Side-chain swaps in a minibinder against intraflagellar transport protein 20

The target was intraflagellar transport protein 20 from Ciliophora.

Target sequence: MSQNAAVAITFDDNNQIRVLEADKYKETENLKNESLSFLKKIVNFNETVEGVIDVLNTQAHRIENEKLKSVGVRNKIEGESESRKRKAQELQSLINEKKMELERLQTEYELLLKVTAGQKLLIDKLTNNES

Starting binder sequence: GPNSPDSLLQKAAKQLKEIIETAIRIANIIIKLLELELESAKANGDSNEEEDEIINEKIEALEELIDLLERFLSQ

A model of the two together, with the target as the first chain:
């Protein structure tokens, strides 16, 4: 940060040194830099979250396929209590409710990411207009 | 004005907060789904130590992600 200097020294995208008058560009440059850093943090987090969601979706599909293979063997174990059967049905209902909520939130998340991409284009325009 | 650099940056900050809050909600729902799948496997007699360990590792990773995202919201 060179906010206390009369002349600021910065690096551009090619790592070339630039010298700017700090007082004249201070407020606009700080807002631009903070917004770009903020968006980079969003992109990094979004990529991490999408990666985790993709892994979980893949693993849920794998677990579901393994259950289908095992059902034929386990149908012979019908001596289990009604309490376990009722608990399993309750758990399946809760799982279905949460899967529906997840689908809705994933749609909202994708829309928010689209808006963020649009905001990045606007910030890039402001950066180019001030260069 | 509504299209000034300050207004656009404030709009971006608000949308970042919404994105982070939504990501936390998604992560919490995924954790709940993983916990329910563990419990369902126990109820059906389907417990497998290797599969349970993988699921618990994913839960732990998501809990760390939530903690990180909550720290960003506190800034």
């Amino acid at each position: 940060m060179s906010q206390n200097a009369a002349v600021a020294i910065t690096f551009d995208d090619n790592n070339q040194i630039r010298v700017l008058e700090a007082d004249k560009y201070k407020e606009t440059e700080n807002l631009k830099n903070e917004s770009l850093s903020f968006l980079k943090k969003i992109v990094n987090f979004n990529e991490t979250v999408e990666g985790v969601i993709d892994v979980l979706n893949t693993q849920a599909h794998r677990i579901e396929n393994e259950k289908l293979k095992s059902v034929g063997v386990r149908n012979k174990i019908e001596g289990e209590s009604e309490s376990r059967k009722r608990k399993a049905q309750e758990l399946q209902s809760l799982i279905n409710e949460k899967k529906m909520e997840l689908e809705r939130l994933q749609t909202e998340y994708e829309l928010l990411l689209k808006v963020t991409a649009g905001q990045k284009l606007l910030i890039d325009k402001l950066t180019n207009n001030e260069s | 004005g509504p299209n000034s650099p300050d207004s656009l940056l404030q709009k971006a900050a608000k949308q970042l907060k919404e994105i982070i809050e939504t990501a936390i909600r998604i992560a919490n729902i995924i954790i709940k789904l993983l916990e329910l799948e563990l419990e369902s496997a126990k109820a059906n007699g389907d417990s497998n130590e290797e599969e349970d360990e993988i699921i618990n590792e994913k839960i732990e990773a998501l809990e760390e992600l939530i903690d990180l995202l909550e720290r960003f919201l506190s800034q």

All structures and binding effects here were computed, and only experiments could confirm them.

1. The first variant combined I19E and T22Q in the binder's first helix with D46N in a loop. The starting design had no reliable placement on the target, so the old residues had no assignable partners. The swaps were predicted to be deleterious and were dropped. The variant could not be placed reliably either, leaving no contacts to explain the result.

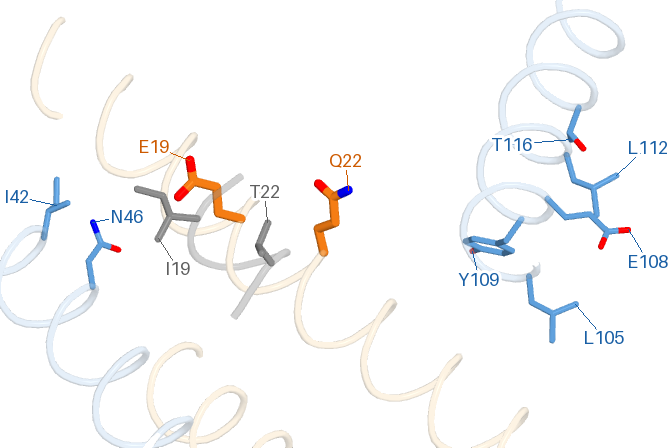
I19E and T22Q near target I42, Y109 and L112, with old side chains gray, new ones orange and target residues blue. Each close-up shows one of several predicted models, with close polar atoms joined by dashes; the discussion ignores those that don't recur across predictions.

2. L33I and A43V changed the first helix of the same starting design, again at positions without known partners. This variant was expected to be a far stronger binder and became the current lead. A defined pose emerged, with binder I33 against target K98 and K99, and binder V43 against target R84, K87, A88 and L91. Branched nonpolar groups plausibly suited the hydrocarbon stems of those lysines and the arginine, though neither swap was tested alone.

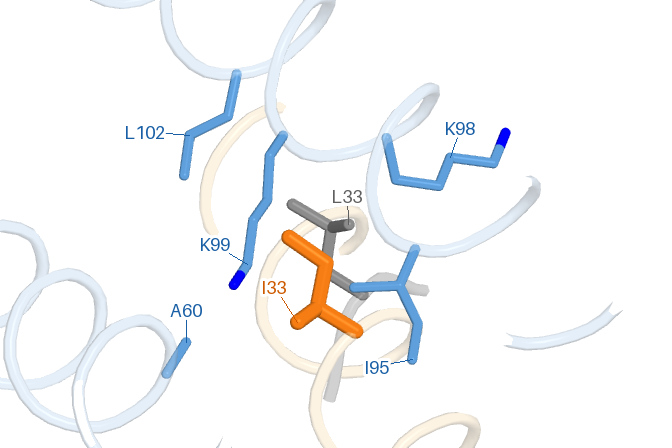
L33I with target I95, K98, K99 and L102.

3. L9I and L16I replaced first-helix leucines that had touched target L31 and S35, and target F38, respectively. The pair was predicted to be neutral, and the lead stayed. Neither isoleucine held a lasting contact, and binder Q15 let go of target V115. Those contacts apparently contributed little in this pose.

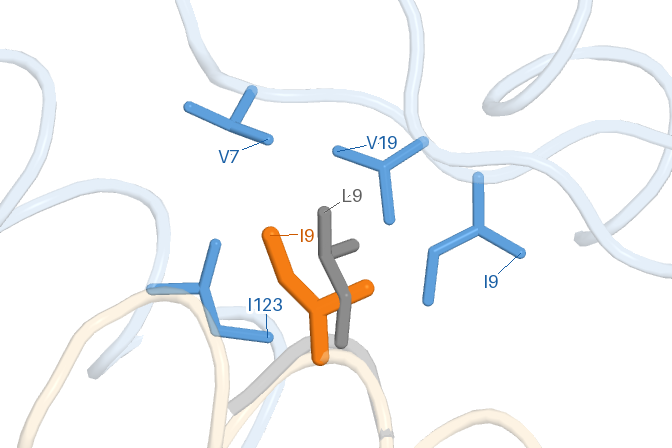
L9I near target V7, I9 and I123, with the old binder overlaid on the new pose.

4. I20T and L36A shrank two first-helix residues, of which I20 had rested on target F45, and L36 on target L94 and I95. The variant was inferior by the score and was discarded. The binder adopted a different pose, in which its T20 only grazed target L112 and its A36 had no stable partner. Removing nonpolar bulk probably undermined the earlier arrangement.

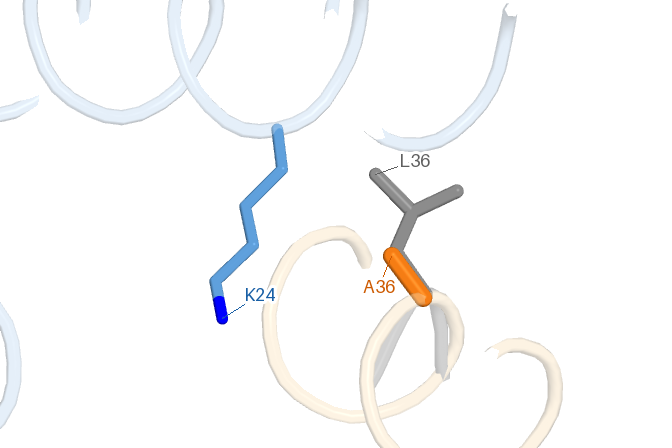
L36A near target K24, with the old binder overlaid on the new pose.

5. L9I returned alongside I29T and S40L, all in the first helix. L9 had touched target L31 and S35, and I29 target K98, E101, L102 and L105. S40 had hydrogen-bonded to target K67 and touched target L91. The trio was expected to enhance affinity greatly and became the current lead. In a shifted pose, binder I9 met target T28 and L31, T29 kept target K98 and L102, and L40 lay against target A88, L91 and I95. Binder I20 and F72 also reached target F38. Leucine may have suited its nonpolar surroundings better than serine, but the credit could not be divided.

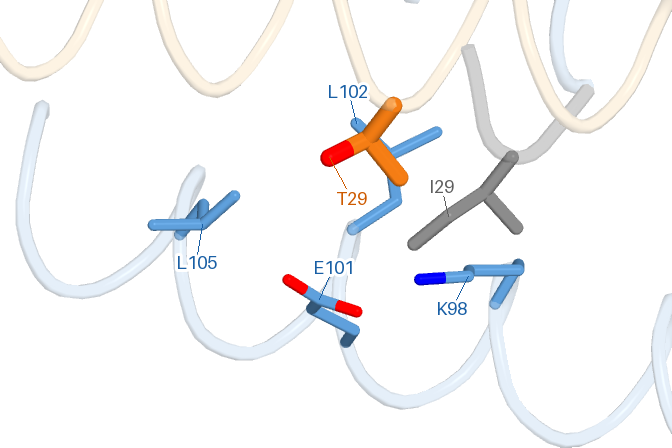
I29T with target K98, E101, L102 and L105.

6. I26F and T29S altered the middle of the first helix. I26 had nestled among target V49, L102, L105, Q106 and Y109, with T29 beside target K98 and L102. The variant was expected to be a much weaker binder and was set aside. F26 gained target I53 but lost Y109, while S29 retained only target L102. Binder I19, I20 and L40 also lost contacts. The rigid ring may have fitted poorly, and serine lacked threonine's methyl group.

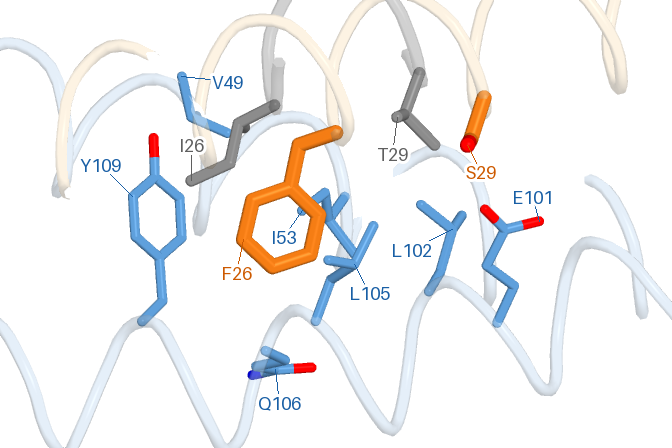
I26F and T29S with target V49, I53, L102 and Y109.

7. K11R and I20F came next, in the first helix, where K11 had brushed target Q119 and I20 had touched target F38. Affinity was expected to stay about level, so neither was kept. R11 found no regular partner, while F20 contacted target F38 and I42. There seemed to be room for a ring, without any evident reward.

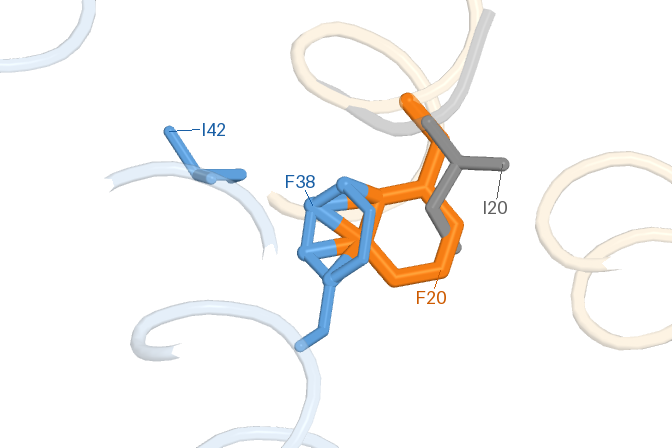
I20F with target F38 and I42.

8. I33N and L34G changed first-helix neighbors that had both touched target L56, with I33 also reaching target K98 and K99. The pair was predicted to be strongly deleterious and was rejected. The pose moved, leaving N33 in faint contact with target I95, K98 and K99, and G34 without a partner. Binder E39 gained a salt bridge to target K87, but this and other new contacts did not compensate. Lost nonpolar packing and glycine's tendency to loosen helices were both plausible causes.

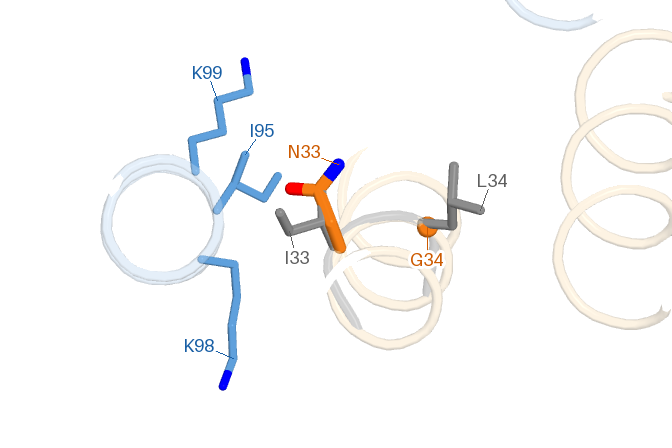
I33N and L34G near target I95, K98 and K99, with the old binder overlaid on the new pose.

9. I9T and A13D added polarity early in the first helix. I9 had touched target T28 and L31, while A13 had no consistent partner. By the score, the variant was about equal to the lead, which remained. Neither new residue engaged the target steadily, again suggesting that the contacts at binder position 9 were dispensable.

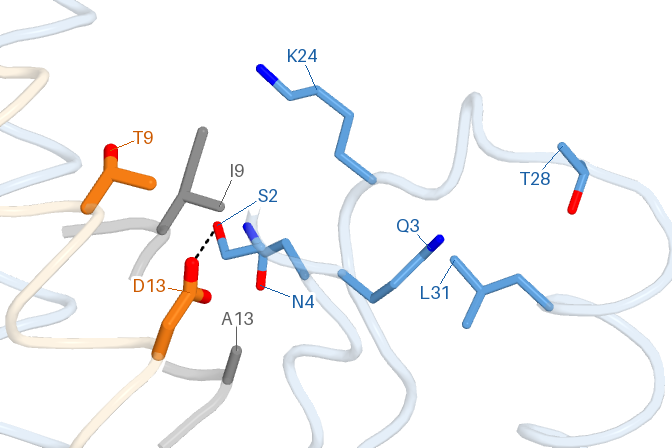
I9T and A13D near target K24, T28 and L31.

10. A23M and L40F enlarged two first-helix residues. A23 had just reached target F45, and L40 had covered target A88, L91 and I95. The swaps were predicted to be neutral and were not retained. M23 extended to target I42, F45 and Y109, while F40 traded target I95 for I63. Binder I19 lost target I42 and binder I26 lost target Q106, so the added bulk may merely have redistributed the packing.

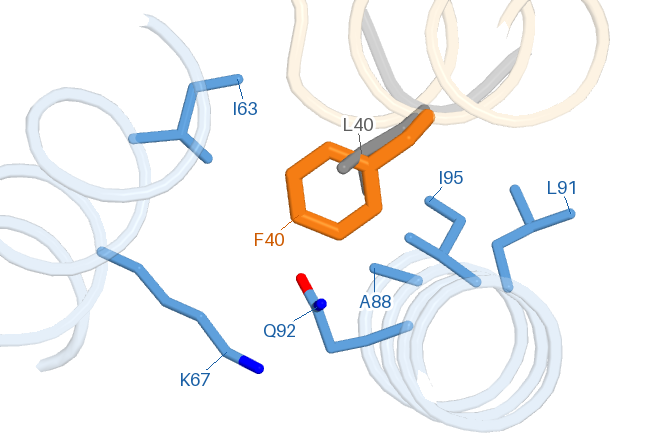
L40F with target I63, A88, L91 and I95.

11. E18P and A23L replaced first-helix residues lying against target L112 and lightly against target F45, respectively. No real change in affinity was expected, and the lead held. P18 kept target L112, and L23 met target F45 and Y109, although binder I19 and I26 lost contacts. Proline often disrupts helices, and the contacts did not explain its tolerance here.

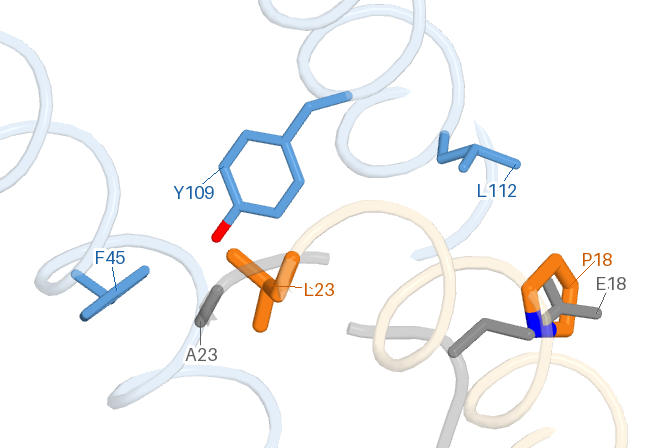
A23L and E18P with target F45, Y109 and L112.

12. I19W, T29M and E37Y placed larger residues along the first helix. I19 had touched target I42, Y109, L112, L113 and T116, T29 target K98 and L102, and E37 target I95. The set was expected to reduce affinity sharply and was abandoned. W19 exchanged target T116 for L39 and hydrogen-bonded to target Y109, M29 added target E101, and Y37 stayed on target I95. Binder I26 lost target Q106, and binder K32 lost target K98. Crowding may have disturbed the fit, though no single swap could be blamed.

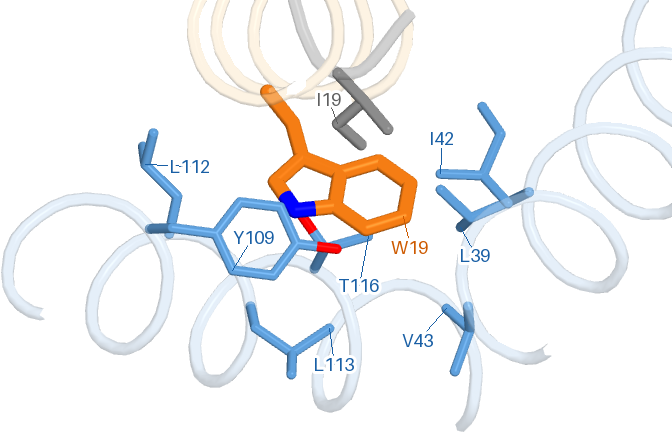
I19W with target L39, I42, Y109 and L112.

13. A12L and L36Y also added first-helix bulk. A12 had formed a backbone hydrogen bond with target Q119, and L36 had touched target L94 and I95. The predicted effect was neutral, leaving the lead unchanged. L12 met target I123 and Y36 added target L91, while binder Q15, L40 and V43 shed contacts. Gains and losses perhaps cancelled.

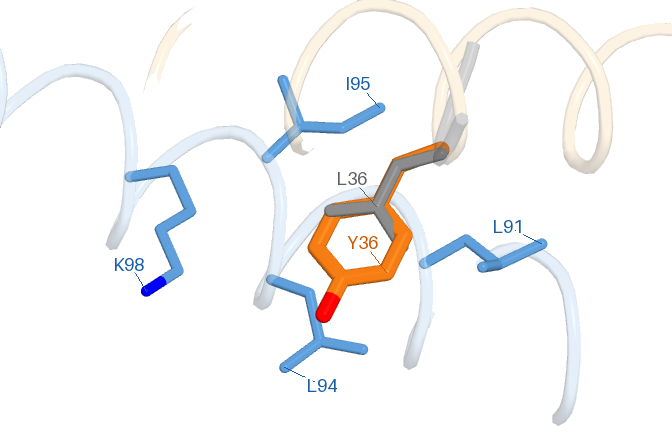
L36Y with target L91, L94 and I95.

14. Q15T and N44I lay toward opposite ends of the first helix. Q15 had rested on target V115, and N44 had skimmed target K67 and A88. The pair was predicted to be beneficial and became the current lead. T15 kept target V115 and added a hydrogen bond to target Q119, while I44 settled against target I63. Binder I19 gave up target L113 and T116. The new polar bond, the new nonpolar contact or both could have accounted for the gain.

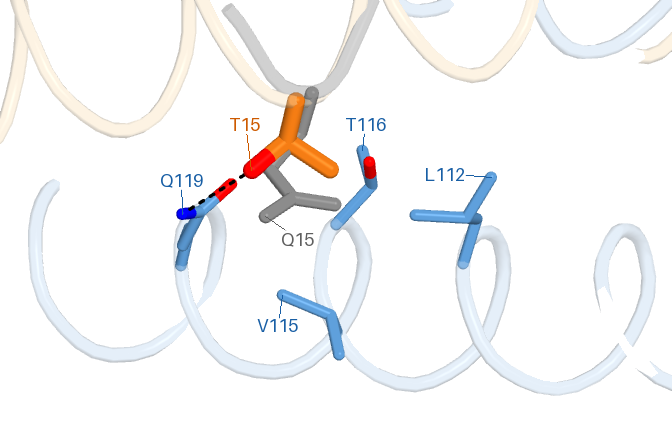
Q15T with target V115 and Q119.

15. E18S, T22P and E39K replaced first-helix residues that had touched target L112, target E108 and Y109, and target L91, respectively. The variant was expected to be a weaker binder and was not adopted. As the pose shifted, S18 and P22 made only slight contacts, K39 stayed on target L91, and binder I30 lost target V49. Proline may have distorted the helix at position 22, or the charge reversal near target K87 may have been unfavorable.

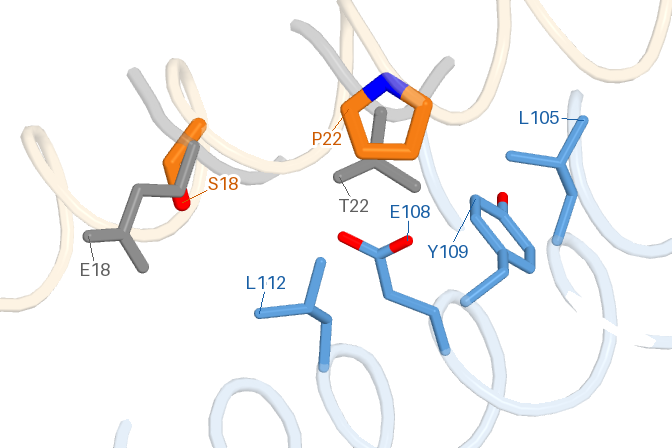
T22P and E18S with target E108, Y109 and L112.

16. E39F changed a first-helix residue beside target L91, and F72Y a second-helix residue beside target F38. The variant was neither superior nor inferior by the score, so the lead stood. F39 kept target L91, while Y72 moved to target F45 in a shifted pose. Neither the glutamate's charge nor the original ring contact appeared essential.

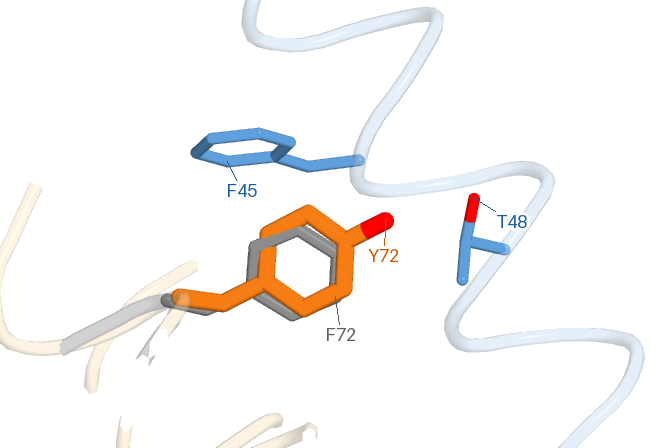
F72Y near target F45 and T48, with the old binder overlaid on the new pose.

17. S7E in the first helix and R71N in the second replaced residues without persistent target contacts. They were predicted to be neutral and were left behind. Both positions remained unengaged, which probably explained the tolerance, although the pose shifted and contacts elsewhere were rearranged.

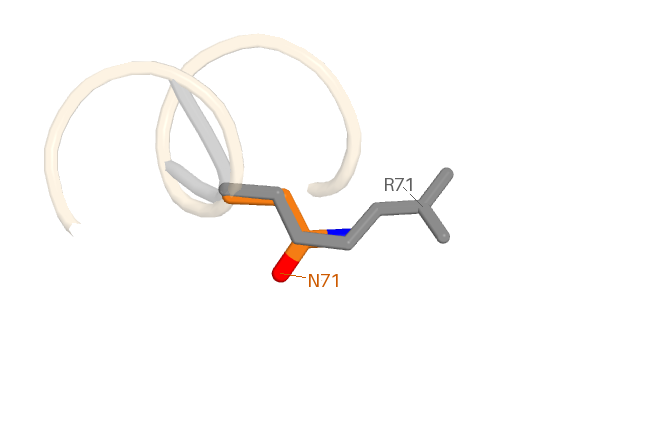
R71N with the old binder overlaid on the new pose and no target residue close enough to draw.

18. L16M and I30L reshaped first-helix residues that had touched target F38, and target V49, V52 and L102, respectively. The variant was expected to bind about as well as the lead, which was retained. The pose adjusted, M16 moved to target I42, and L30 kept only target L102. New contacts, including binder L69 with target F45, may have offset the losses.

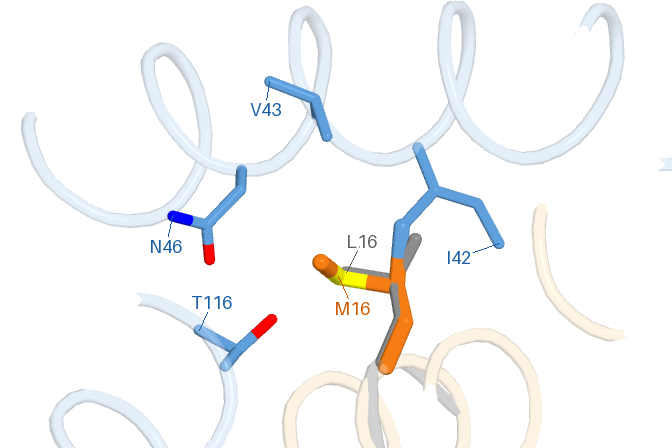
L16M near target I42 and T116, with the old binder overlaid on the new pose.

19. S7F in the first helix and Q75S at the binder's tail changed residues with no steady partners. The prediction was neutral, and the lead was kept. Neither replacement engaged the target consistently, suggesting that both lay outside the interface.

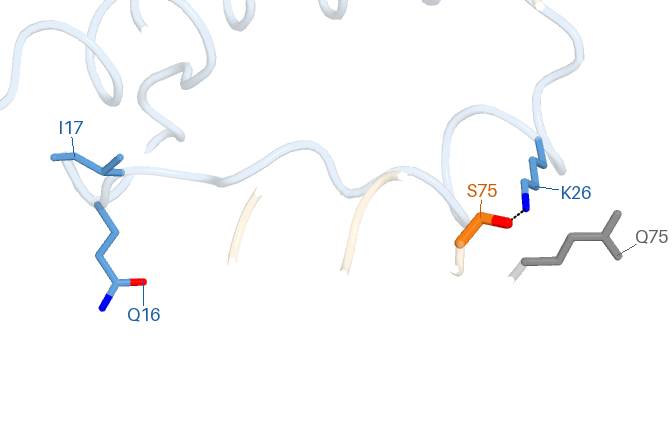
Q75S near target Q16, I17 and K26.

The best design was variant 14, carrying L9I, Q15T, I29T, L33I, S40L, A43V and N44I. It had a confidently modelled interface and was expected to be a far stronger binder than the start.

Final binder sequence: GPNSPDSLIQKAAKTLKEIIETAIRIANTIIKILELELELAKVIGDSNEEEDEIINEKIEALEELIDLLERFLSQ

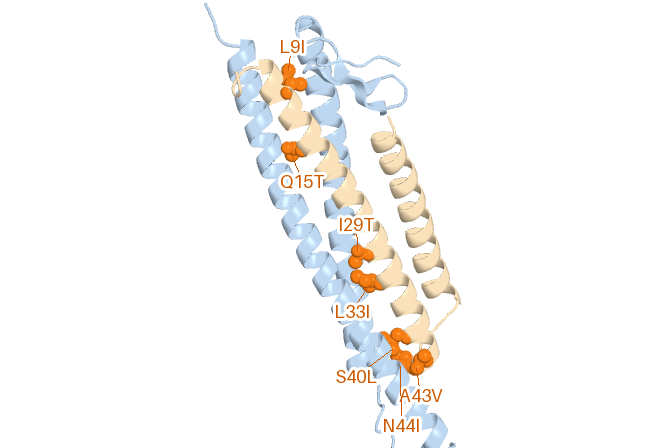
The final complex, with the target pale blue, the binder pale orange and side chains that differ from the start as orange spheres.

The predictions favored a long binder helix with a mostly nonpolar face. At its center were binder I19 against target I42, Y109 and L112, I26 against target V49, L102, L105 and Y109, and I33 against target L56, K98 and K99. Medium-sized branched side chains suited these positions, with threonine at 29. Farther along, binder L36, L40, V43 and I44 covered the patch around target I63, A88, L91 and I95. Polar links lay toward the ends, from binder T15 to target Q119 and from binder D46 and E51 to target R62.

Because swaps always came in groups, the cautions were inferences. The predictions disfavored combinations that put aromatic rings at binder 19 or 26, replaced T29 with serine or methionine, stripped nonpolar bulk from 20 and 36 or from 33 and 34, or introduced proline at 22. Extra bulk at binder 20, 23, 36 and 40 was tolerated without a predicted gain.